# A nanobody against a metal-sensitive transcriptional regulator from Paenibacillus

The surface covered by this nanobody was a largely helical face of a metal-sensitive transcriptional regulator from Paenibacillus. It presented tryptophans and aliphatic side chains, interspersed with acidic, basic and other polar groups.

Target sequence: MEQAPIVARLRIIEGQIRGIVKLVEQDHNCSQILHQISAVRAASEQVGFIILENHLRKCLLNKTWQEHGDEQIHQLVSMWKNFSKM

Starting nanobody: EVQLVESGGGLVQAGESLRLSCAASGSNLEFSLWGWYRQPPGKQREGVAAIIPPGITDYAESVKGRFAISKANAKNTVYLQMNSLRPEDTAVYYCKVVTETPSYWGQGTQVTVSS

This is the structural model for those sequences.
Amino acid sequence: MEQAPIVARLRIIEGQIRGIVKLVEQDHNCSQILHQISAVRAASEQVGFIILENHLRKCLLNKTWQEHGDEQIHQLVSMWKNFSKM
Amino acid sequence: EVQLVESGGGLVQAGESLRLSCAASGSNLEFSLWGWYRQPPGKQREGVAAIIPPGITDYAESVKGRFAISKANAKNTVYLQMNSLRPEDTAVYYCKVVTETPSYWGQGTQVTVSS
Repeated sequence: MEQAPIVARLRIIEGQIRGIVKLVEQDHNCSQILHQISAVRAASEQVGFIILENHLRKCLLNKTWQEHGDEQIHQLVSMWKNFSKM
Repeated sequence: EVQLVESGGGLVQAGESLRLSCAASGSNLEFSLWGWYRQPPGKQREGVAAIIPPGITDYAESVKGRFAISKANAKNTVYLQMNSLRPEDTAVYYCKVVTETPSYWGQGTQVTVSS
């Protein structure tokens, strides 16, 4: 799995956050600032799901589900659940 | 808390097909890995197929191209379609669900393939 698309998306979010800092520093209205925060949250969530899906697929390809004990799979499910419920 | 009930096992001739079902009772299965395992006579239990919803799947090499795992999300049910069955596929087939905690096993269903 290539990491470049994930990093590119994160670079866009980084710029969006810098823009929000300027809005707060310039005392822009609350509605405008919250709209931009919501956009950052949505974009960050999409990146997280991409990372999670890649990790889930890698776990299956490594045949972890066929191994002794379920500890790694329990941890994977926990991470998946916690991210999805945020 | 979670109970798994397998069905669809039986006696078939080599080359025929069977479809196994595993229905789960209980809540909080939204985040889980589902699998089919089998225990051939006198041998250790071995993995057959696994699915992470919505549809990431994997198979043991011995069944690739012949078996297909799928899940009906609305029914909390996983299926194993077994085509081109061979006598070597004779085993007790078990459903397994791995949640955050714990893992659950079904009681098993017998599949017997005669030559």

Residues are numbered sequentially along each chain, without an antibody numbering scheme. No experiments were involved: all structures and binding effects were computational predictions.

Initially, the binder's CDR1 loop reached target W65, I73 and the region around W80, while CDR2 lay against target L56, L60, K63, W65 and W80. CDR3 followed the target helix from D70 to K81, and framework Y37 of the binder met target W65. Each step was made from, and compared with, the parent sequence, meaning the best design up to that point.

## Step 1: F31Y+P102H

Binder F31 rested against target W80, K81, S84 and K85, while P102 only grazed target H74. Changing them to tyrosine and histidine left predicted binding about the same, and the parent sequence was kept. Y31 retained those partners except K85, and H102 remained peripheral. Nearby, binder P53, P54 and I56 took over the contacts of I52 with target W80 and L56.

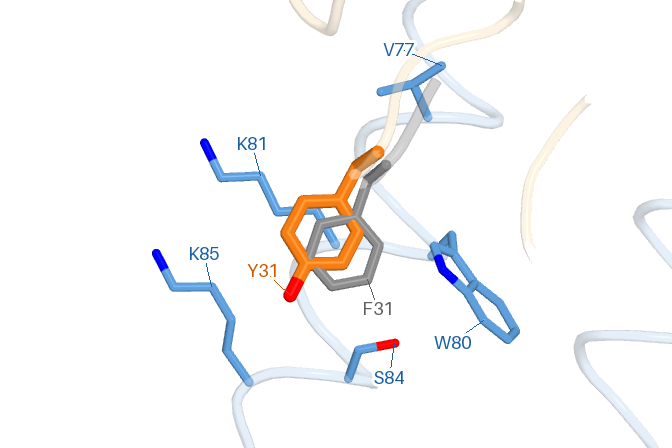
F31Y beside target W80, K81, S84 and K85, with the old side chain in gray, the new one in orange and target residues in blue. In every panel, a dashed line is a polar contact in that particular model; the text counts only contacts that most of the models share.

## Step 2: F31Y+L33K

The same tyrosine change near target W80 was paired with lysine in place of binder L33, which lay against target W65 and I73. The pair was predicted to weaken binding greatly and was dropped. No reliable bound arrangement emerged. Since Y31 had been tolerated before, the likely cause was the cost of placing a charge among hydrophobic side chains.

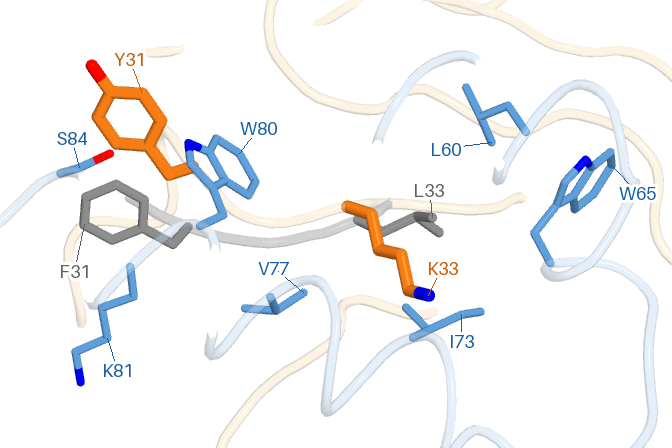
F31Y+L33K superimposed on the parent's pose, near target W65, I73, W80 and K81.

## Step 3: F31Y+G55T

Tyrosine again replaced binder F31 beside target W80, and threonine replaced G55, a CDR2 residue with no persistent target contact. This combination was predicted to strengthen binding and became the parent sequence. Y31 lay against target W80, K81 and S84, and T55 found no steady partner, so the contacts did not explain the gain.

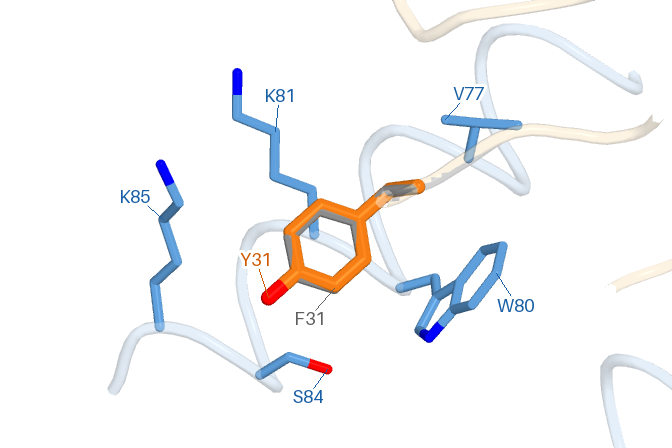
F31Y among target V77, W80, K81, S84 and K85.

## Step 4: A50W+E100S

Binder A50, which sat against target W65, became tryptophan. Binder E100, which formed a salt bridge with target K81 and hydrogen bonds with S78 and, through its backbone, H74, became serine. Much weaker binding was predicted, and the changes were discarded. The complex could not be modelled with confidence. Crowding at target W65, loss of the salt bridge, or both could have been responsible.

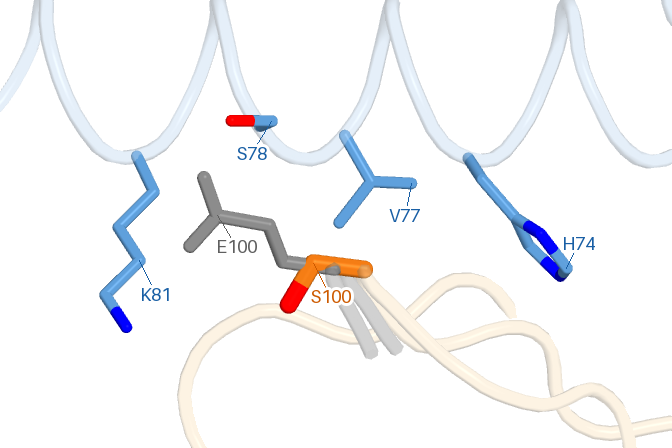
E100S beside target H74, V77, S78 and K81.

## Step 5: T57V+E100H

Valine replaced binder T57, which only brushed target L60 and L61, and histidine replaced E100, the partner of target H74, S78 and K81. These changes were predicted to weaken binding severely, so the parent sequence stood. The binder's placement was again uncertain. Both this step and the previous one removed the acid facing target K81, which suggested that its charge mattered, although neither tested it alone.

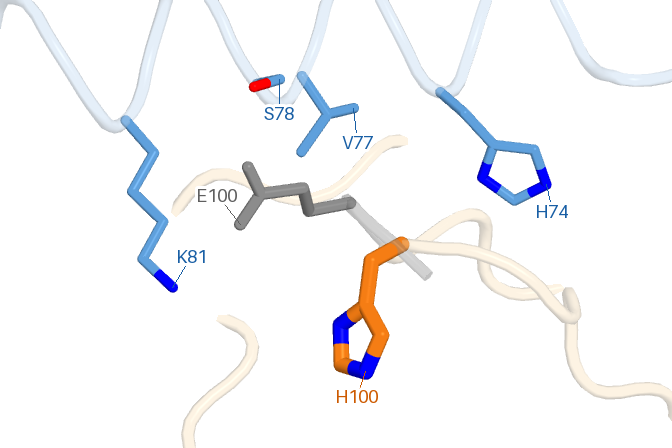
E100H overlaid on the parent's pose, with target H74, V77, S78 and K81.

## Step 6: S32A+I52F+V98I+P102H

Two of these binder residues sat within the interface: I52 against target L56, L60 and W80, and V98 against target D70, I73 and H74. Binder S32 only skimmed target V77 and W80, as P102 did H74. Together, the four changes were predicted to strengthen binding, and all were carried forward.

F52 kept the isoleucine's partners and added target L76, while I98 retained target I73 and H74. A32 and H102 stayed marginal. Elsewhere, binder L33 reached target L60 and I56 reached target E53, while binder Y59 lost its backbone hydrogen bond to target K63. The phenyl ring plausibly filled the hydrophobic patch better, but its contribution was not isolated.

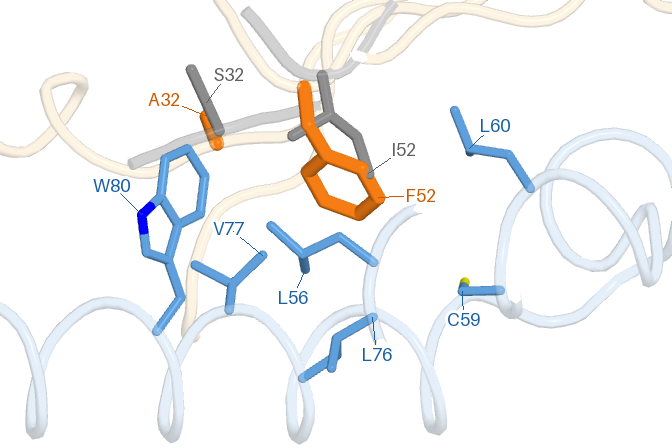
I52F and S32A with target L56, C59, L60, L76, V77 and W80.

## Step 7: P53T+E100D

Binder P53, at the fringe of target W80, became threonine, and E100, which engaged target S78 and K81, was shortened to aspartate. The prediction was for stronger binding, making this the new parent sequence.

T53 now packed against target W80. D100 kept the salt bridge to target K81 and lay against V77 and S78, without the hydrogen bond to S78. Binder F52 also reached target C59, and the backbone of binder T55 bonded to target R57. Removing the proline may have let CDR2 settle more closely, though either change could have contributed.

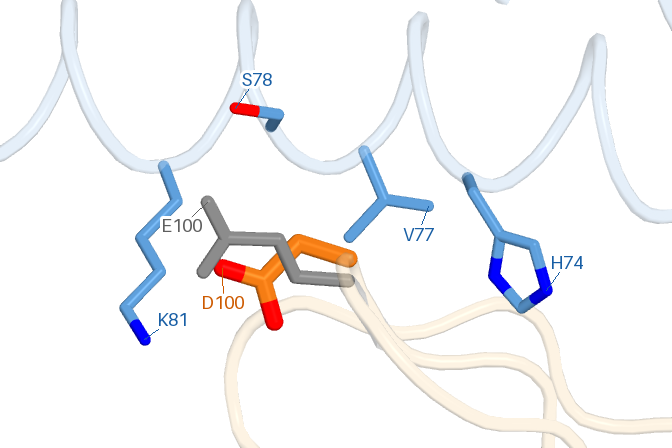
E100D beside target H74, V77, S78 and K81.

## Step 8: D58A+I98N

Binder D58 touched target L60 and W65, hydrogen-bonded to W65 and formed a salt bridge with K63. Binder I98 covered target I73 and H74. Substituting alanine and asparagine was predicted to weaken binding, and neither was kept.

A58 preserved the packing but lost both polar links. N98 gained a hydrogen bond to target H74, whose backbone partner on the binder switched from T99 to H102. The new bonds probably did not repay the loss of the carboxylate, of hydrophobic bulk at 98, or of both.

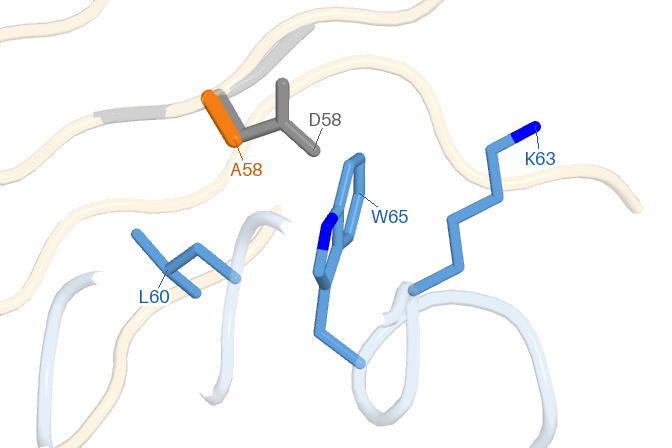
D58A with target L60, K63 and W65.

## Step 9: F52S+I98V

Serine replaced binder F52, which spanned target L56, C59, L60 and W80, and I98, on target I73 and H74, reverted to valine. Predicted binding weakened sharply, and the parent sequence was retained. S52 reached only target L56, whereas V98 recovered its original contacts. Binder T55 and S103 lost their hydrogen bonds to target R57 and H74, respectively. Because valine had served in earlier parents, the vacated hydrophobic patch was the more plausible explanation.

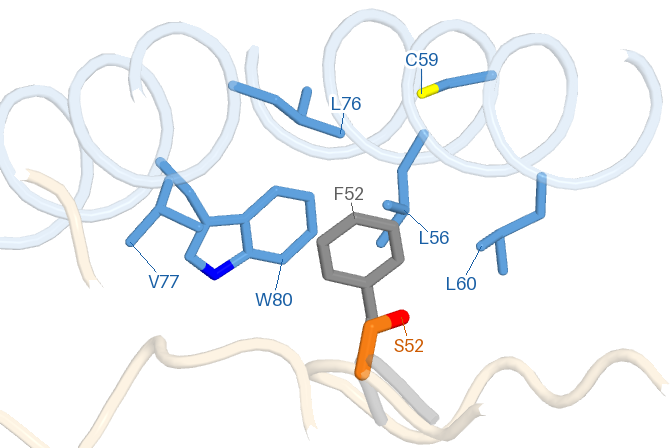
F52S facing target L56, C59, L60 and W80.

## Step 10: A32S+Y59L

Binder A32 lay at the edge of target V77 and W80, and Y59 made glancing contact with target K63, W65 and Q66. Serine and leucine at these positions made little difference to predicted binding and were not adopted. S32 remained just as peripheral and L59 only grazed target K63, suggesting that neither side chain bore much of the interface.

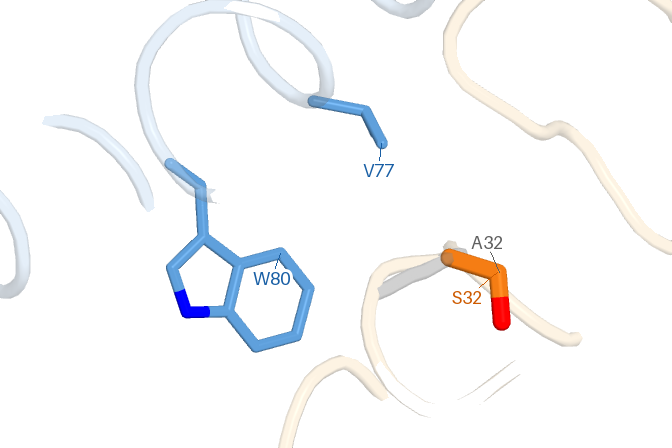
A32S near target V77 and W80.

## Step 11: E30H+D100E

Histidine replaced binder E30, which brushed target W80, and glutamate replaced D100, the neighbor of target V77, S78 and K81. Binding was predicted to be essentially unchanged, and the parent sequence stayed. H30 remained at the margin, while E100 kept the salt bridge to target K81 and added a hydrogen bond to S78. Either length of acid apparently suited this site.

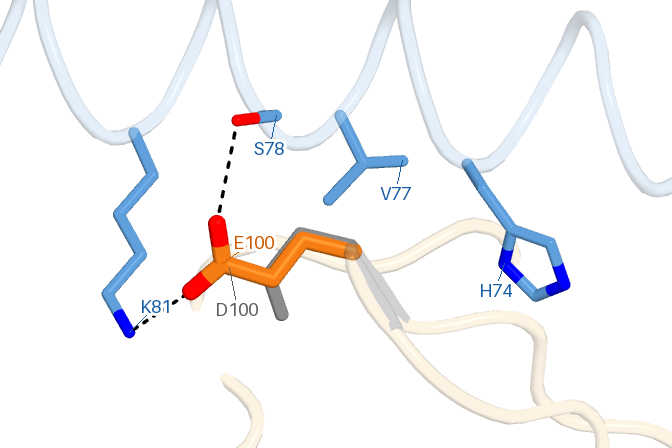
D100E beside target H74, V77, S78 and K81.

## Step 12: T57S+S103N

Binder T57, in slight contact with target L60, became serine, and S103, hydrogen-bonded to target D70 and H74, became asparagine. The pair was predicted neither to strengthen nor to weaken binding appreciably, and was set aside. N103 preserved both hydrogen bonds and also packed against target D70, while S57 stayed peripheral. One small polar group seemed able to stand in for another.

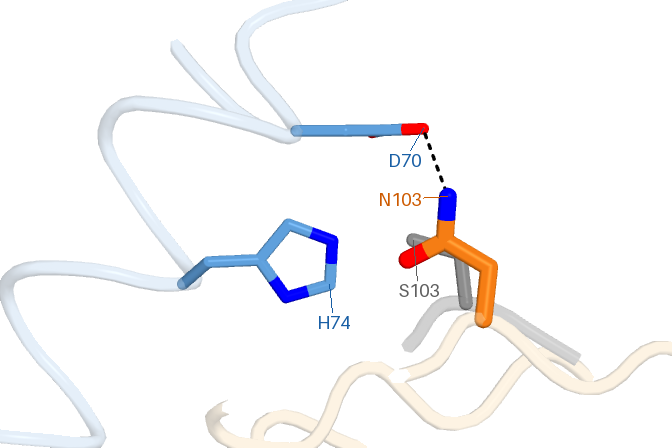
S103N with target D70 and H74.

## Step 13: D58L+S103R

Leucine replaced binder D58, the partner of target L60, K63 and W65, and arginine replaced S103, which linked target D70 and H74. A large weakening of binding was predicted, and the changes were rejected.

L58 lay against target L60 and L61, without the links to K63 and W65. R103 formed a salt bridge with target D70 but no longer bonded to H74. Binder Y37 also lost its hydrogen bond to the target W65 backbone, and F52 exchanged target C59 and L60 for V77. The new ion pair apparently could not offset this wider disturbance.

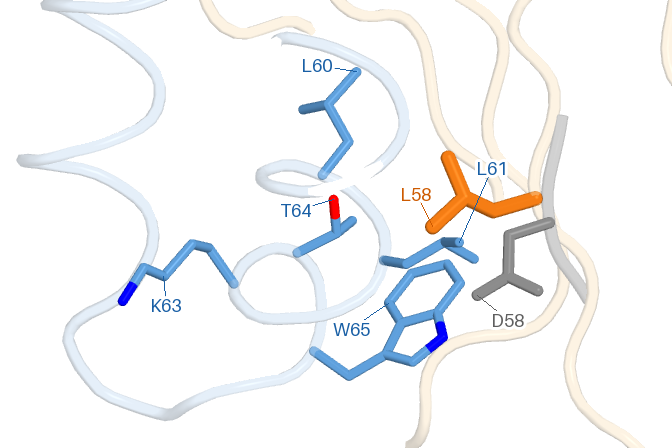
D58L among target L60, L61, K63, T64 and W65.

## Step 14: I56H+T101Y

Binder I56 lay across target E53, L56, R57 and L60, whereas T101 scarcely met target H74. With histidine and tyrosine in their places, binding was predicted to weaken, so the parent sequence was kept.

H56 hydrogen-bonded to target E53 but gave up R57 and L60, and Y101 stayed marginal. Binder F52 lost target C59 and L60, and T53 lost target W80. The polar ring may have disrupted CDR2 packing that was worth more than the added bond.

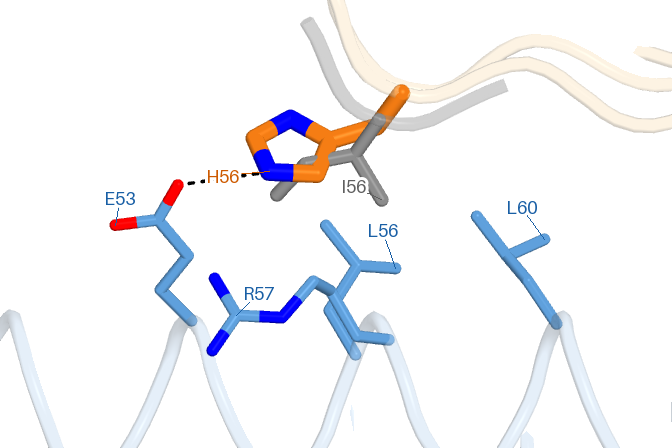
I56H against target E53, L56, R57 and L60.

## Step 15: F52Y+S103L

This step added a hydroxyl to binder F52, amid target L56, C59, L60 and W80, and put leucine in place of S103, the hydrogen-bonding partner of target D70 and H74. It was predicted to weaken binding greatly and was not carried forward. Y52 retained only target L56 and W80, and L103 made neither hydrogen bond. A poorly accommodated hydroxyl and the missing polar links were both plausible causes.

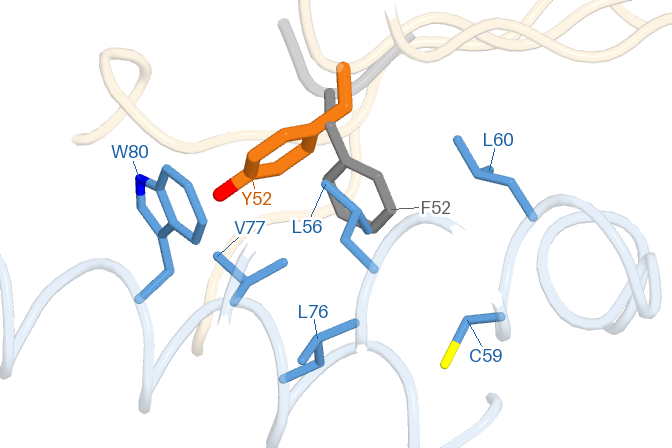
F52Y facing target L56, C59, L60 and W80.

## Step 16: Y59V+I98L

Valine replaced binder Y59, on the outskirts of target K63, W65 and Q66, and leucine replaced I98, which rested on target I73 and H74. Predicted binding held about level, and the parent sequence remained. L98 kept both partners and added target D70, while V59 only brushed target K63. The exact branching of the aliphatic side chain at 98 appeared to matter little.

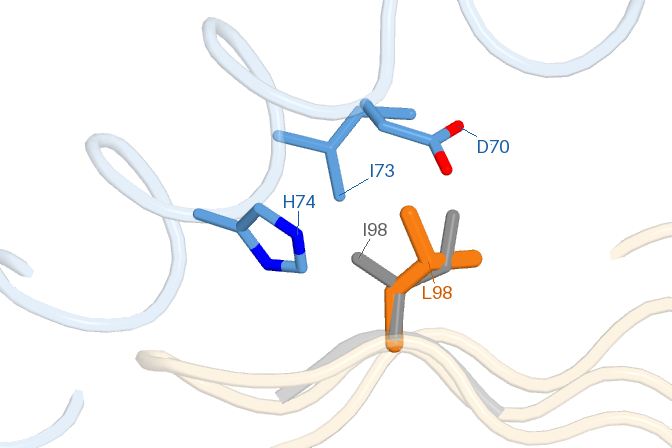
I98L with target D70, I73 and H74.

## Step 17: E30D+A32S+F52L+H102A

Binder F52, against target L56, C59, L60 and W80, became leucine. The other changes fell on lightly engaged binder residues: E30 near target W80, A32 near target V77 and W80, and H102 near target H74. The set was predicted to weaken binding and was dropped.

L52 lost target C59, while the other three remained peripheral. Binder I98 and S103 lost their contacts with target H74, although binder L33 and D58 gained packing elsewhere. Leucine may have filled the patch less fully than phenylalanine, but the loosening in CDR3 could also have contributed.

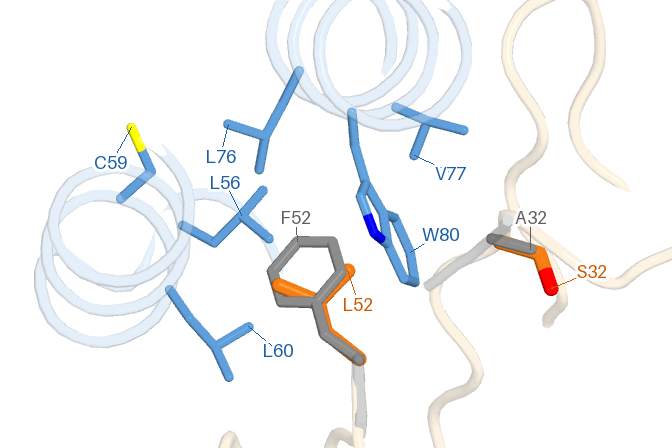
F52L and A32S with target L56, C59, L60, L76, V77 and W80.

## The final design and what the target favored

The best design came from step 7. It carried F31Y+S32A+I52F+P53T+G55T+V98I+E100D+P102H and was predicted to bind far more strongly than the starting nanobody, with a confidently modelled interface.

Final sequence: EVQLVESGGGLVQAGESLRLSCAASGSNLEYALWGWYRQPPGKQREGVAAIFTPTITDYAESVKGRFAISKANAKNTVYLQMNSLRPEDTAVYYCKVITDTHSYWGQGTQVTVSS

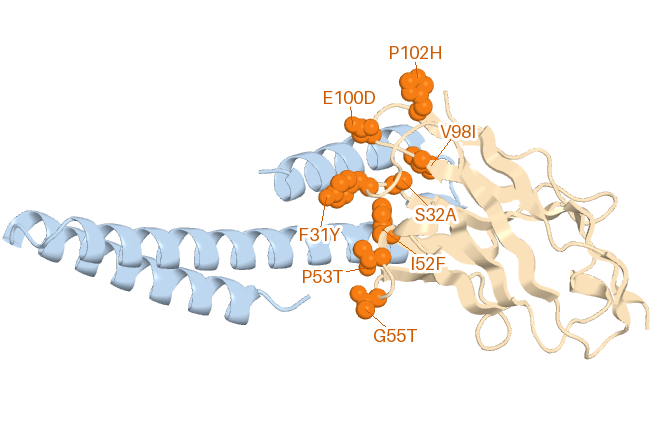
The final complex, with the target in pale blue, the binder in pale orange and side chains that differ from the start as orange spheres.

Because changes always came in groups, preferences at single positions remained inferences. The predictions favored hydrophobic cover for target L56, C59, L60 and W80, supplied by binder F52 with I56 and T53 alongside. An aromatic residue at binder position 31 also lay on target W80, and isoleucine or leucine at binder 98 suited target I73 and H74. Binder Y37 and the small A50 accommodated target W65.

Around this packing, the predictions favored matched polar groups: aspartate at binder 58 for target K63 and W65, either acid at 100 for target K81, and serine or asparagine at 103 for target D70 and H74. Binder K96, paired with target D70, and T99, bonded through its backbone to target H74, were never varied. Peripheral binder positions 30, 32, 57, 59 and 102 each tolerated some variation.

The changes to avoid, on these predictions, were a charge at binder 33, bulk at 50, a smaller or hydroxyl-bearing residue at 52, a polar replacement at 56 or 98, loss of the acid at 58 or 100, and leucine or arginine at 103. Variants that gained a hydrogen bond or salt bridge while giving up several established contacts were predicted to bind more weakly.